User: A binder for this site on a YdhG-like domain-containing protein from unclassified Bacteroidota has to cover exposed aromatic rings while accommodating the polar groups and lysines around them. Which side chains suit that mixture?

The target is: MKTQTPTSVDQYIKAQPDEVKKYLIQIRKTILTVAPHVKESIKYGIPTFEFYGNLLHFASWKSHIGFYATPSGNEAFAKELKPYVVSKGAIQFPYDQPLPVKLISRIAIFRIQENLYNAKVKKLKVKPEITYHKDGTIWAIGKMKNGRQEGKWEWFRKDGSMLRAGSFKDGKQVGKWTTYDKMGEAYKETIFK

The starting minibinder is: MSEQDRQQLQDLLAMAKMLKRALRNPPSPEAAEELKEQLSTVRAIIRDFKEDNGIDFDDDDLQ

Computed backbone of the complex, before any changes:
Amino acid sequence: MKTQTPTSVDQYIKAQPDEVKKYLIQIRKTILTVAPHVKESIKYGIPTFEFYGNLLHFASWKSHIGFYATPSGNEAFAKELKPYVVSKGAIQFPYDQPLPVKLISRIAIFRIQENLYNAKVKKLKVKPEITYHKDGTIWAIGKMKNGRQEGKWEWFRKDGSMLRAGSFKDGKQVGKWTTYDKMGEAYKETIFK
Amino acid sequence: MSEQDRQQLQDLLAMAKMLKRALRNPPSPEAAEELKEQLSTVRAIIRDFKEDNGIDFDDDDLQ
Repeated sequence: MKTQTPTSVDQYIKAQPDEVKKYLIQIRKTILTVAPHVKESIKYGIPTFEFYGNLLHFASWKSHIGFYATPSGNEAFAKELKPYVVSKGAIQFPYDQPLPVKLISRIAIFRIQENLYNAKVKKLKVKPEITYHKDGTIWAIGKMKNGRQEGKWEWFRKDGSMLRAGSFKDGKQVGKWTTYDKMGEAYKETIFK
Repeated sequence: MSEQDRQQLQDLLAMAKMLKRALRNPPSPEAAEELKEQLSTVRAIIRDFKEDNGIDFDDDDLQ
């Protein structure tokens, strides 16, 4: 029962009927387990995860969880989503069955990769070099010049969090190189000449 | 429907209207795609909200 606009995911969940709180807690835990670095917020009056923009949203309704992972998310998982009511940009997870936590995790990682690509690659006129982890997620992004790494290079974990960033000049490491933890905090810096 | 629910619907409808207005003259093709995606999300939330509160869909909700 919603009596005022929530300002946090905690507040939103606390305001819901007790019998549906577990589904919201489970979705939140599922997303944060695979992607602890994403930001939580409230947008459109509902729980939102952010990573380089809006990532996905979720809400409780009378008979289902509404899960909003964009039309591209629905299209990418269309086969696995056949058991659910799906509309443009929305999936309904009914309360009369368990949440598909593995599918929710895979949709979240897909959306993370989509947002990362859009932020780091899609908007550039000259496309950078991209390499990938074995599972197809982005490993590294940077520029090549005359067959050598040049300028800023960034490395990412499979969950989309930044692992390491630094610069090259003519294929040699230069300047400050930073290694990040899974929460996005710098914890090691090295200076190269 | 509570006063907070009415306000939430009004906010969602205002957001959809603002996104539609922005799509009339987007600053770039990339911005247009982002606005379309946001509008799709807001419409999806409005549809769930209306279903939950027994409010009939209008033509815009089905876009």

Model: The structures here are computed, so every effect on binding is a prediction rather than a measurement. The binder's second helix lies across the target's Tyr44, His57, Trp61 and Tyr68, with the first helix alongside. Each mutant is compared with the incumbent, the best design so far.

User: The binder's Ser40, in the second helix, grazes the target's Pro71 and Lys88. How does S40K change affinity?

Model: The prediction is that it drops. The lysine rests on Pro71 but brings its positive charge near Lys88, which probably repels it.

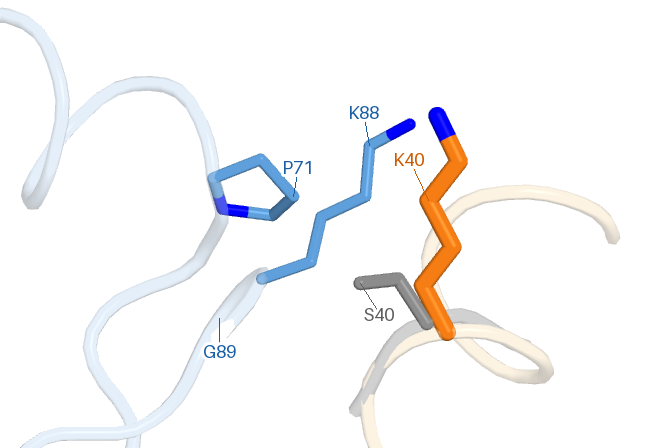
S40K near the target's Pro71 and Lys88, with the old side chain gray, the new one orange and target residues blue. Throughout, dashed lines are the polar contacts of just the one model drawn; only those that persist from model to model count as bonds in the text.

User: Gln4, in the binder's first helix, leans on the target's Thr3. If Q4A were the only difference, would binding stay the same?

Model: Yes, roughly, as modelled. Alanine touches the target's Thr3 and Gln4, so the longer side chain seems dispensable.

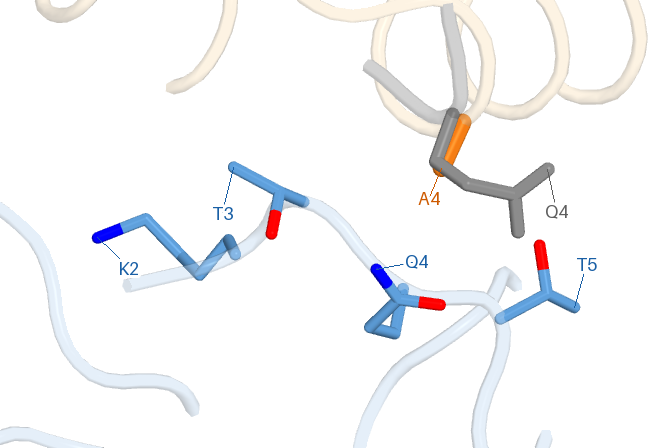
Q4A beside the target's Thr3 and Gln4.

User: The binder's Thr41 sits against the target's Tyr44 and His57. Would T41L bind better or worse?

Model: Worse, by prediction. Leucine keeps those neighbors and reaches Tyr68, but may be too bulky for the space between the rings.

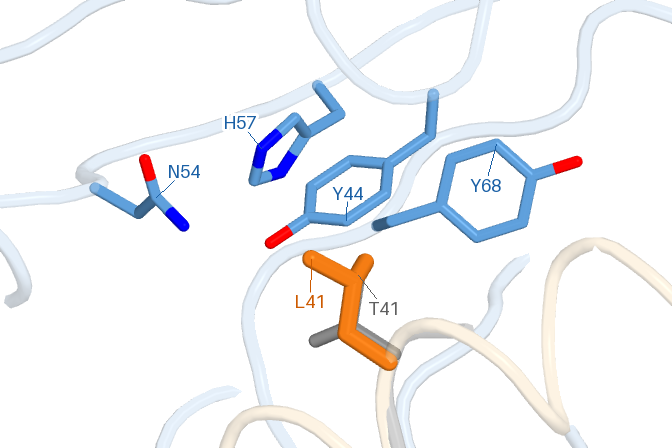
T41L among the target's Tyr44, His57 and Tyr68.

User: The binder's Gln4, Ala44 and Phe49 meet the target's Thr3, Tyr68 and Trp61, respectively. Is Q4L+A44W+F49Y a weaker or stronger partner?

Model: Weaker, the modelling suggests. Leu4 and Tyr49 keep the old contacts, while Trp44 spreads onto the target's Thr70, Pro71 and Gly89, and the binder's Glu37 leaves Thr70. Crowding is plausible, though no mutation is isolated.

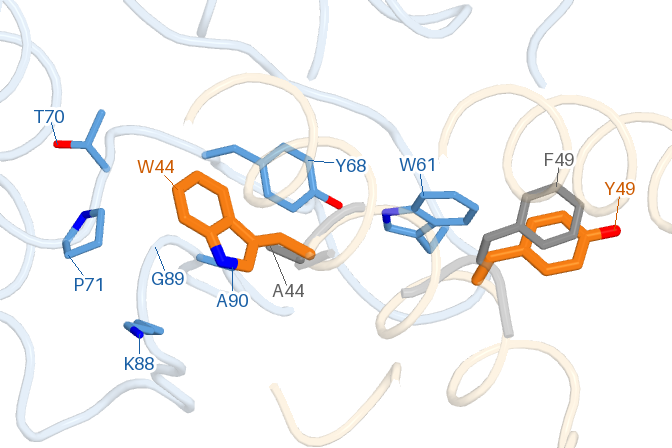
A44W+F49Y with the target's Trp61, Tyr68, Thr70 and Pro71.

User: The binder's Arg47 hydrogen-bonds to the backbone of the target's Lys88. If built, would R47Q beat the incumbent?

Model: Probably not; they are predicted to be even. Glutamine makes no lasting contact, so that bond apparently contributes little.

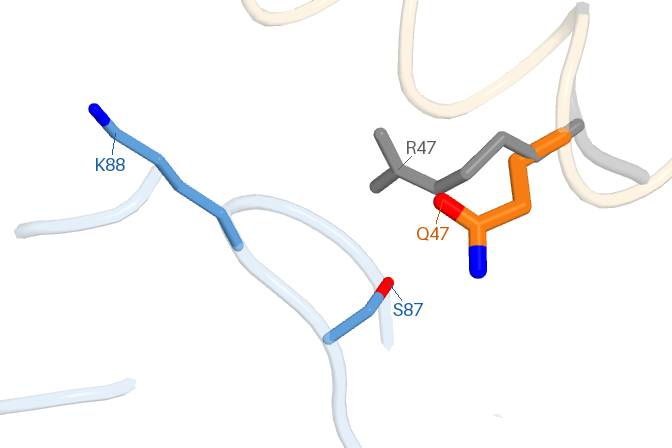
R47Q near the target's Ser87 and Lys88.

User: The binder's Ile45 nestles among the target's Tyr44, Ile46, Trp61 and Tyr68, while Gln4 meets Thr3 and Phe49 meets Trp61. What does Q4A+I45R+F49M do to affinity?

Model: It is expected to fall sharply, and no reliable bound arrangement emerges. Q4A was neutral alone. Burying arginine's charge in a hydrophobic cluster is the likeliest cause, though F49M may contribute.

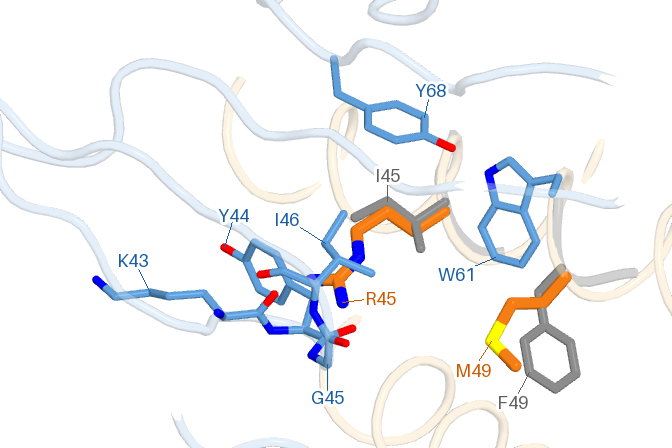
I45R+F49M laid onto the incumbent's pose, near the target's Tyr44, Ile46, Trp61 and Tyr68.

User: The binder's Ser2 and Asp5 have no stable partners, while Asp52 touches the target's Trp61 and hydrogen-bonds with Lys62. Would S2D+D5Q+D52Y leave binding unchanged?

Model: No, predicted binding decreases. Asp2 brushes the target's Thr3, and Gln5 stays free. Tyr52 keeps the packing but loses the Lys62 hydrogen bonds, a plausible cost, although the binder also gains a bond and loses contacts elsewhere.

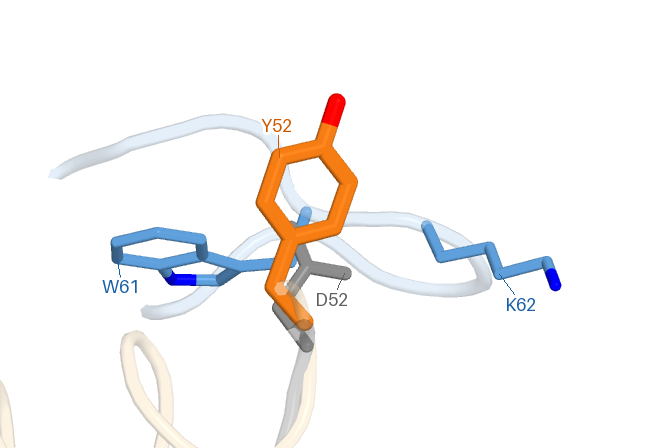
D52Y beside the target's Trp61 and Lys62.

User: The binder's Asp48 hydrogen-bonds to the target's His64, Tyr68 and Gln92, while Leu12 rests on Tyr44 and Phe49 on Trp61. Would L12F+D48E+F49Y bind better or worse?

Model: The computed binding is worse. The new rings keep the same partners, and Glu48 holds His64 and Tyr68 but loses Gln92. Its length may fit poorly, but F49Y is also suspect, having appeared in another weaker mutant.

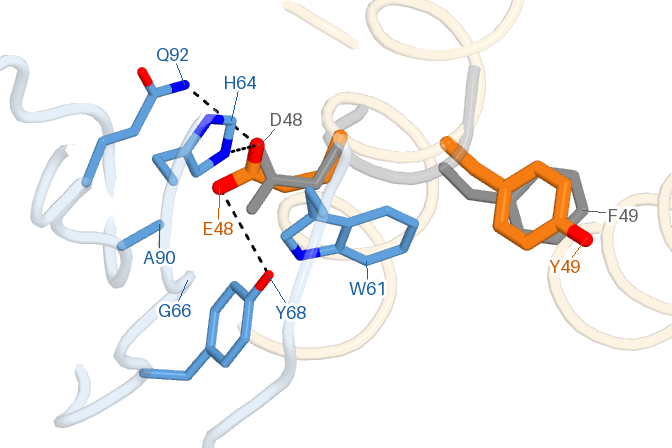
D48E+F49Y near the target's Trp61, His64, Tyr68 and Gln92.

User: The binder's Gln8 skims the target's Ile46, Arg47 bonds to Lys88, and Asp48 has those polar partners. Is Q8I+R47Q+D48V weaker or stronger?

Model: Much weaker in the prediction, with no convincing placement on the target. R47Q was tolerated alone. Valine cannot replace aspartate's hydrogen bonds, which points to D48V without clearing Q8I.

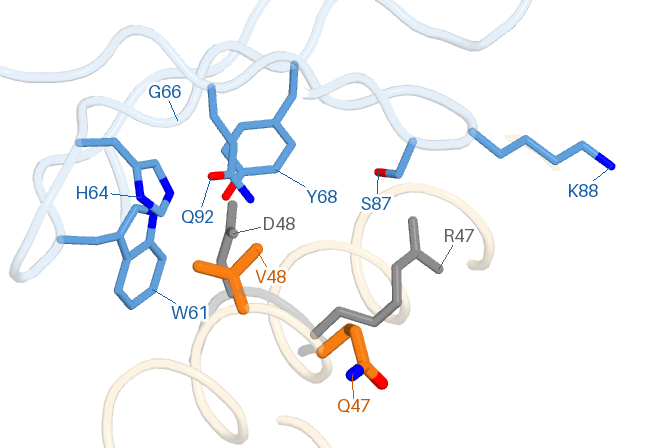
R47Q+D48V near the target's His64, Tyr68, Lys88 and Gln92.

User: The binder's Glu34, in the second helix, has no steady target contact. Would E34D outdo the incumbent?

Model: A tie is predicted. Aspartate keeps the charge and likewise stays free. A new bond from the binder's Gln38 to the target's Tyr44 brings no evident benefit.

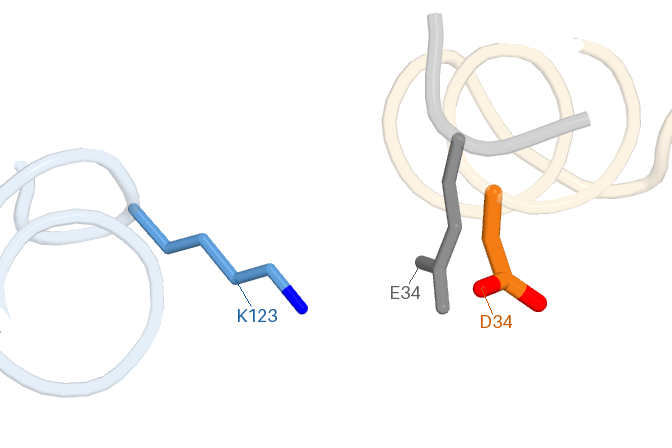
E34D with the target's Lys123.

User: The binder's Glu33 has no regular partner, Glu37 lies on the target's Thr70, and Phe49 on Trp61. How does E33F+E37Q+F49L affect affinity?

Model: It raises predicted affinity greatly, and this mutant becomes the incumbent. Phe33 only brushes the target's Asn118 and Lys122, Gln37 and Leu49 keep their predecessors' partners, and the backbone of the binder's Gln63 bonds to Lys88. These modest changes don't explain so large a gain, and no single mutation can take credit.

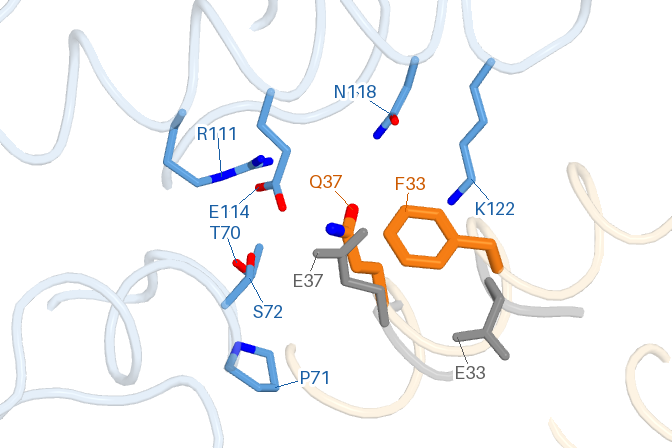
E33F+E37Q near the target's Thr70, Asn118 and Lys122.

User: The binder's Thr41 still touches the target's Tyr44 and His57. With T41V as the only difference, would binding stay the same?

Model: No, it is predicted to increase, so Val41 is carried forward too. It contacts the target's His57 and Thr70. The binder's Gln37 gains bonds to Thr70 and Ser72, and Glu30 reaches Lys122, though Asp48 and Glu51 release Gln92. Valine keeps threonine's shape without the hydroxyl, which probably suits a snug, sheltered spot.

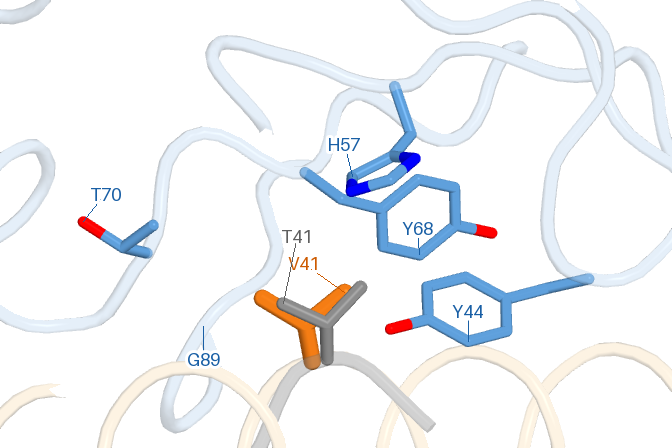
T41V among the target's Tyr44, His57 and Thr70.

User: The binder's Gln4 touches the target's Thr3, Gln38 hydrogen-bonds to Tyr44 and Asn54, and Ala44 faces Tyr68. Would Q4W+Q38L+A44Y bind better or worse?

Model: Far worse, as computed, with no dependable complex. Leu38 cannot make those bonds, and a large ring replacing the binder's Ala44 again accompanies a loss, but the causes cannot be separated.

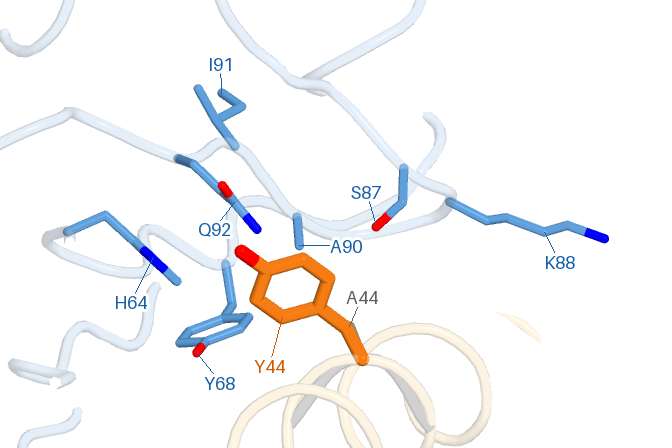
A44Y laid onto the incumbent's pose, near the target's Tyr68, Lys88 and Ala90.

User: The binder's Val41 sits against the target's His57 and Thr70. Is V41L a weaker or stronger partner?

Model: It is modelled as weaker. Leucine contacts the target's Tyr44, His57 and Tyr68. The bonds to Gln92 return, but the binder's Gln37 leaves Thr70 and Glu30 leaves Lys122. With leucine trailing both threonine and valine, compact shape seems to matter beyond hydrophobicity.

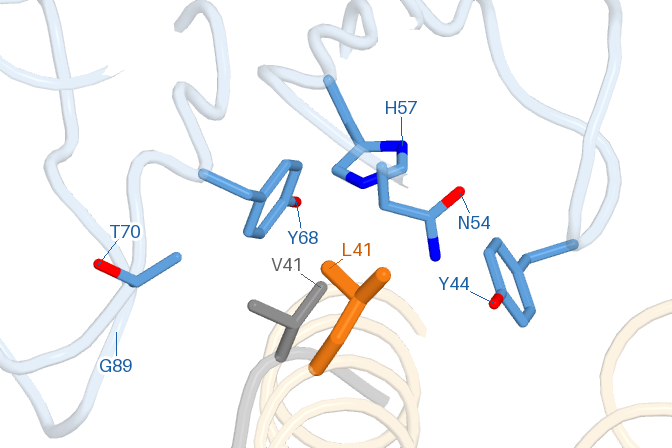
V41L among the target's Tyr44, His57, Tyr68 and Thr70.

User: The binder's Ile45 fills the space among the target's Tyr44, Ile46, Trp61 and Tyr68. Would I45M beat the incumbent?

Model: Probably not; the predictions are about level. Methionine trades Trp61 for His57 and keeps the rest, so a flexible nonpolar chain apparently serves equally well. Ile45 stays.

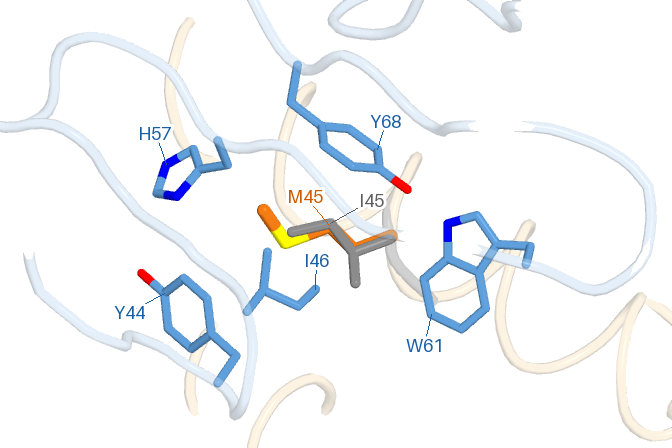
I45M among the target's Tyr44, Ile46, His57, Trp61 and Tyr68.

User: The binder's Leu49 rests on the target's Trp61. How does L49Y change affinity?

Model: It lowers predicted affinity. Tyrosine still meets Trp61, but the binder's Asp48 loses its bond to that residue, and Arg47 releases Ser87 and Lys88. The larger, more polar ring may disturb its neighbors, consistent with the weaker mutants containing F49Y.

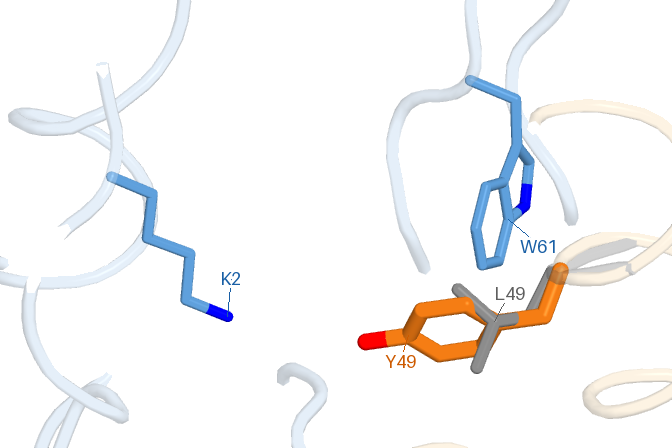
L49Y beside the target's Trp61.

User: The binder's Glu30 touches the target's Lys122 and Lys123, Gln38 bonds to Tyr44 and Asn54, and Asp48 to Trp61, His64 and Tyr68. Would E30F+Q38R+D48N leave binding the same?

Model: Yes, approximately, in the prediction, so the incumbent stands. Phe30 adds contact with Asn118, Arg38 only skims its partners, and Asn48 retains bonds to His64 and Tyr68. Hydrogen bonding may matter more than charge at position 48, though gains and losses could cancel.

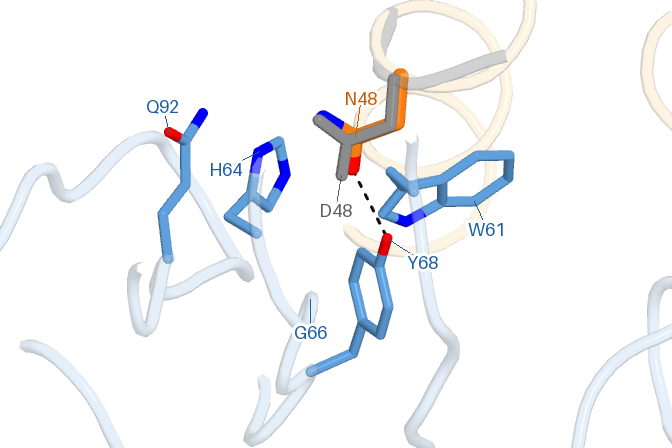
D48N near the target's Trp61, His64 and Tyr68.

User: Which design comes out best, and what does this target want?

Model: The best carries E33F+E37Q+T41V+F49L and is predicted to bind far better than the start: MSEQDRQQLQDLLAMAKMLKRALRNPPSPEAAFELKQQLSVVRAIIRDLKEDNGIDFDDDDLQ

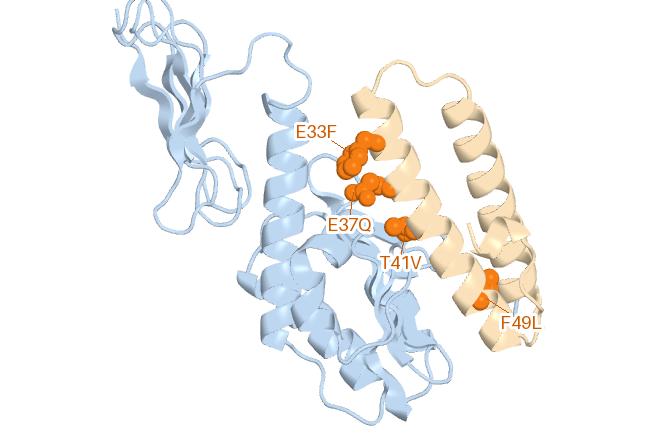
The final complex, with the target pale blue, the binder pale orange and the changed side chains as orange spheres.

The predictions favor a second helix that fits closely against the target's aromatic rings. On the binder, that means compact valine at 41, isoleucine or methionine at 45, and leucine over tyrosine at 49, with Leu12 and Met15 from the first helix covering the target's Tyr44.

Around this core, they favor short hydrogen-bonding side chains: aspartate or perhaps asparagine at 48 for the target's His64 and Tyr68, and aspartate at 52 for Lys62. Gln37 bonds to the target's Thr70 and Ser72, but its benefit, like that of Phe33, is never isolated. Binder positions 4, 34 and 47 tolerate the single changes tried.

The predictions argue against lysine at 40 and leucine at 41. Less certainly, since these came in combinations, they disfavor large rings at 44 or 52, charge at 45 and a nonpolar residue at 48.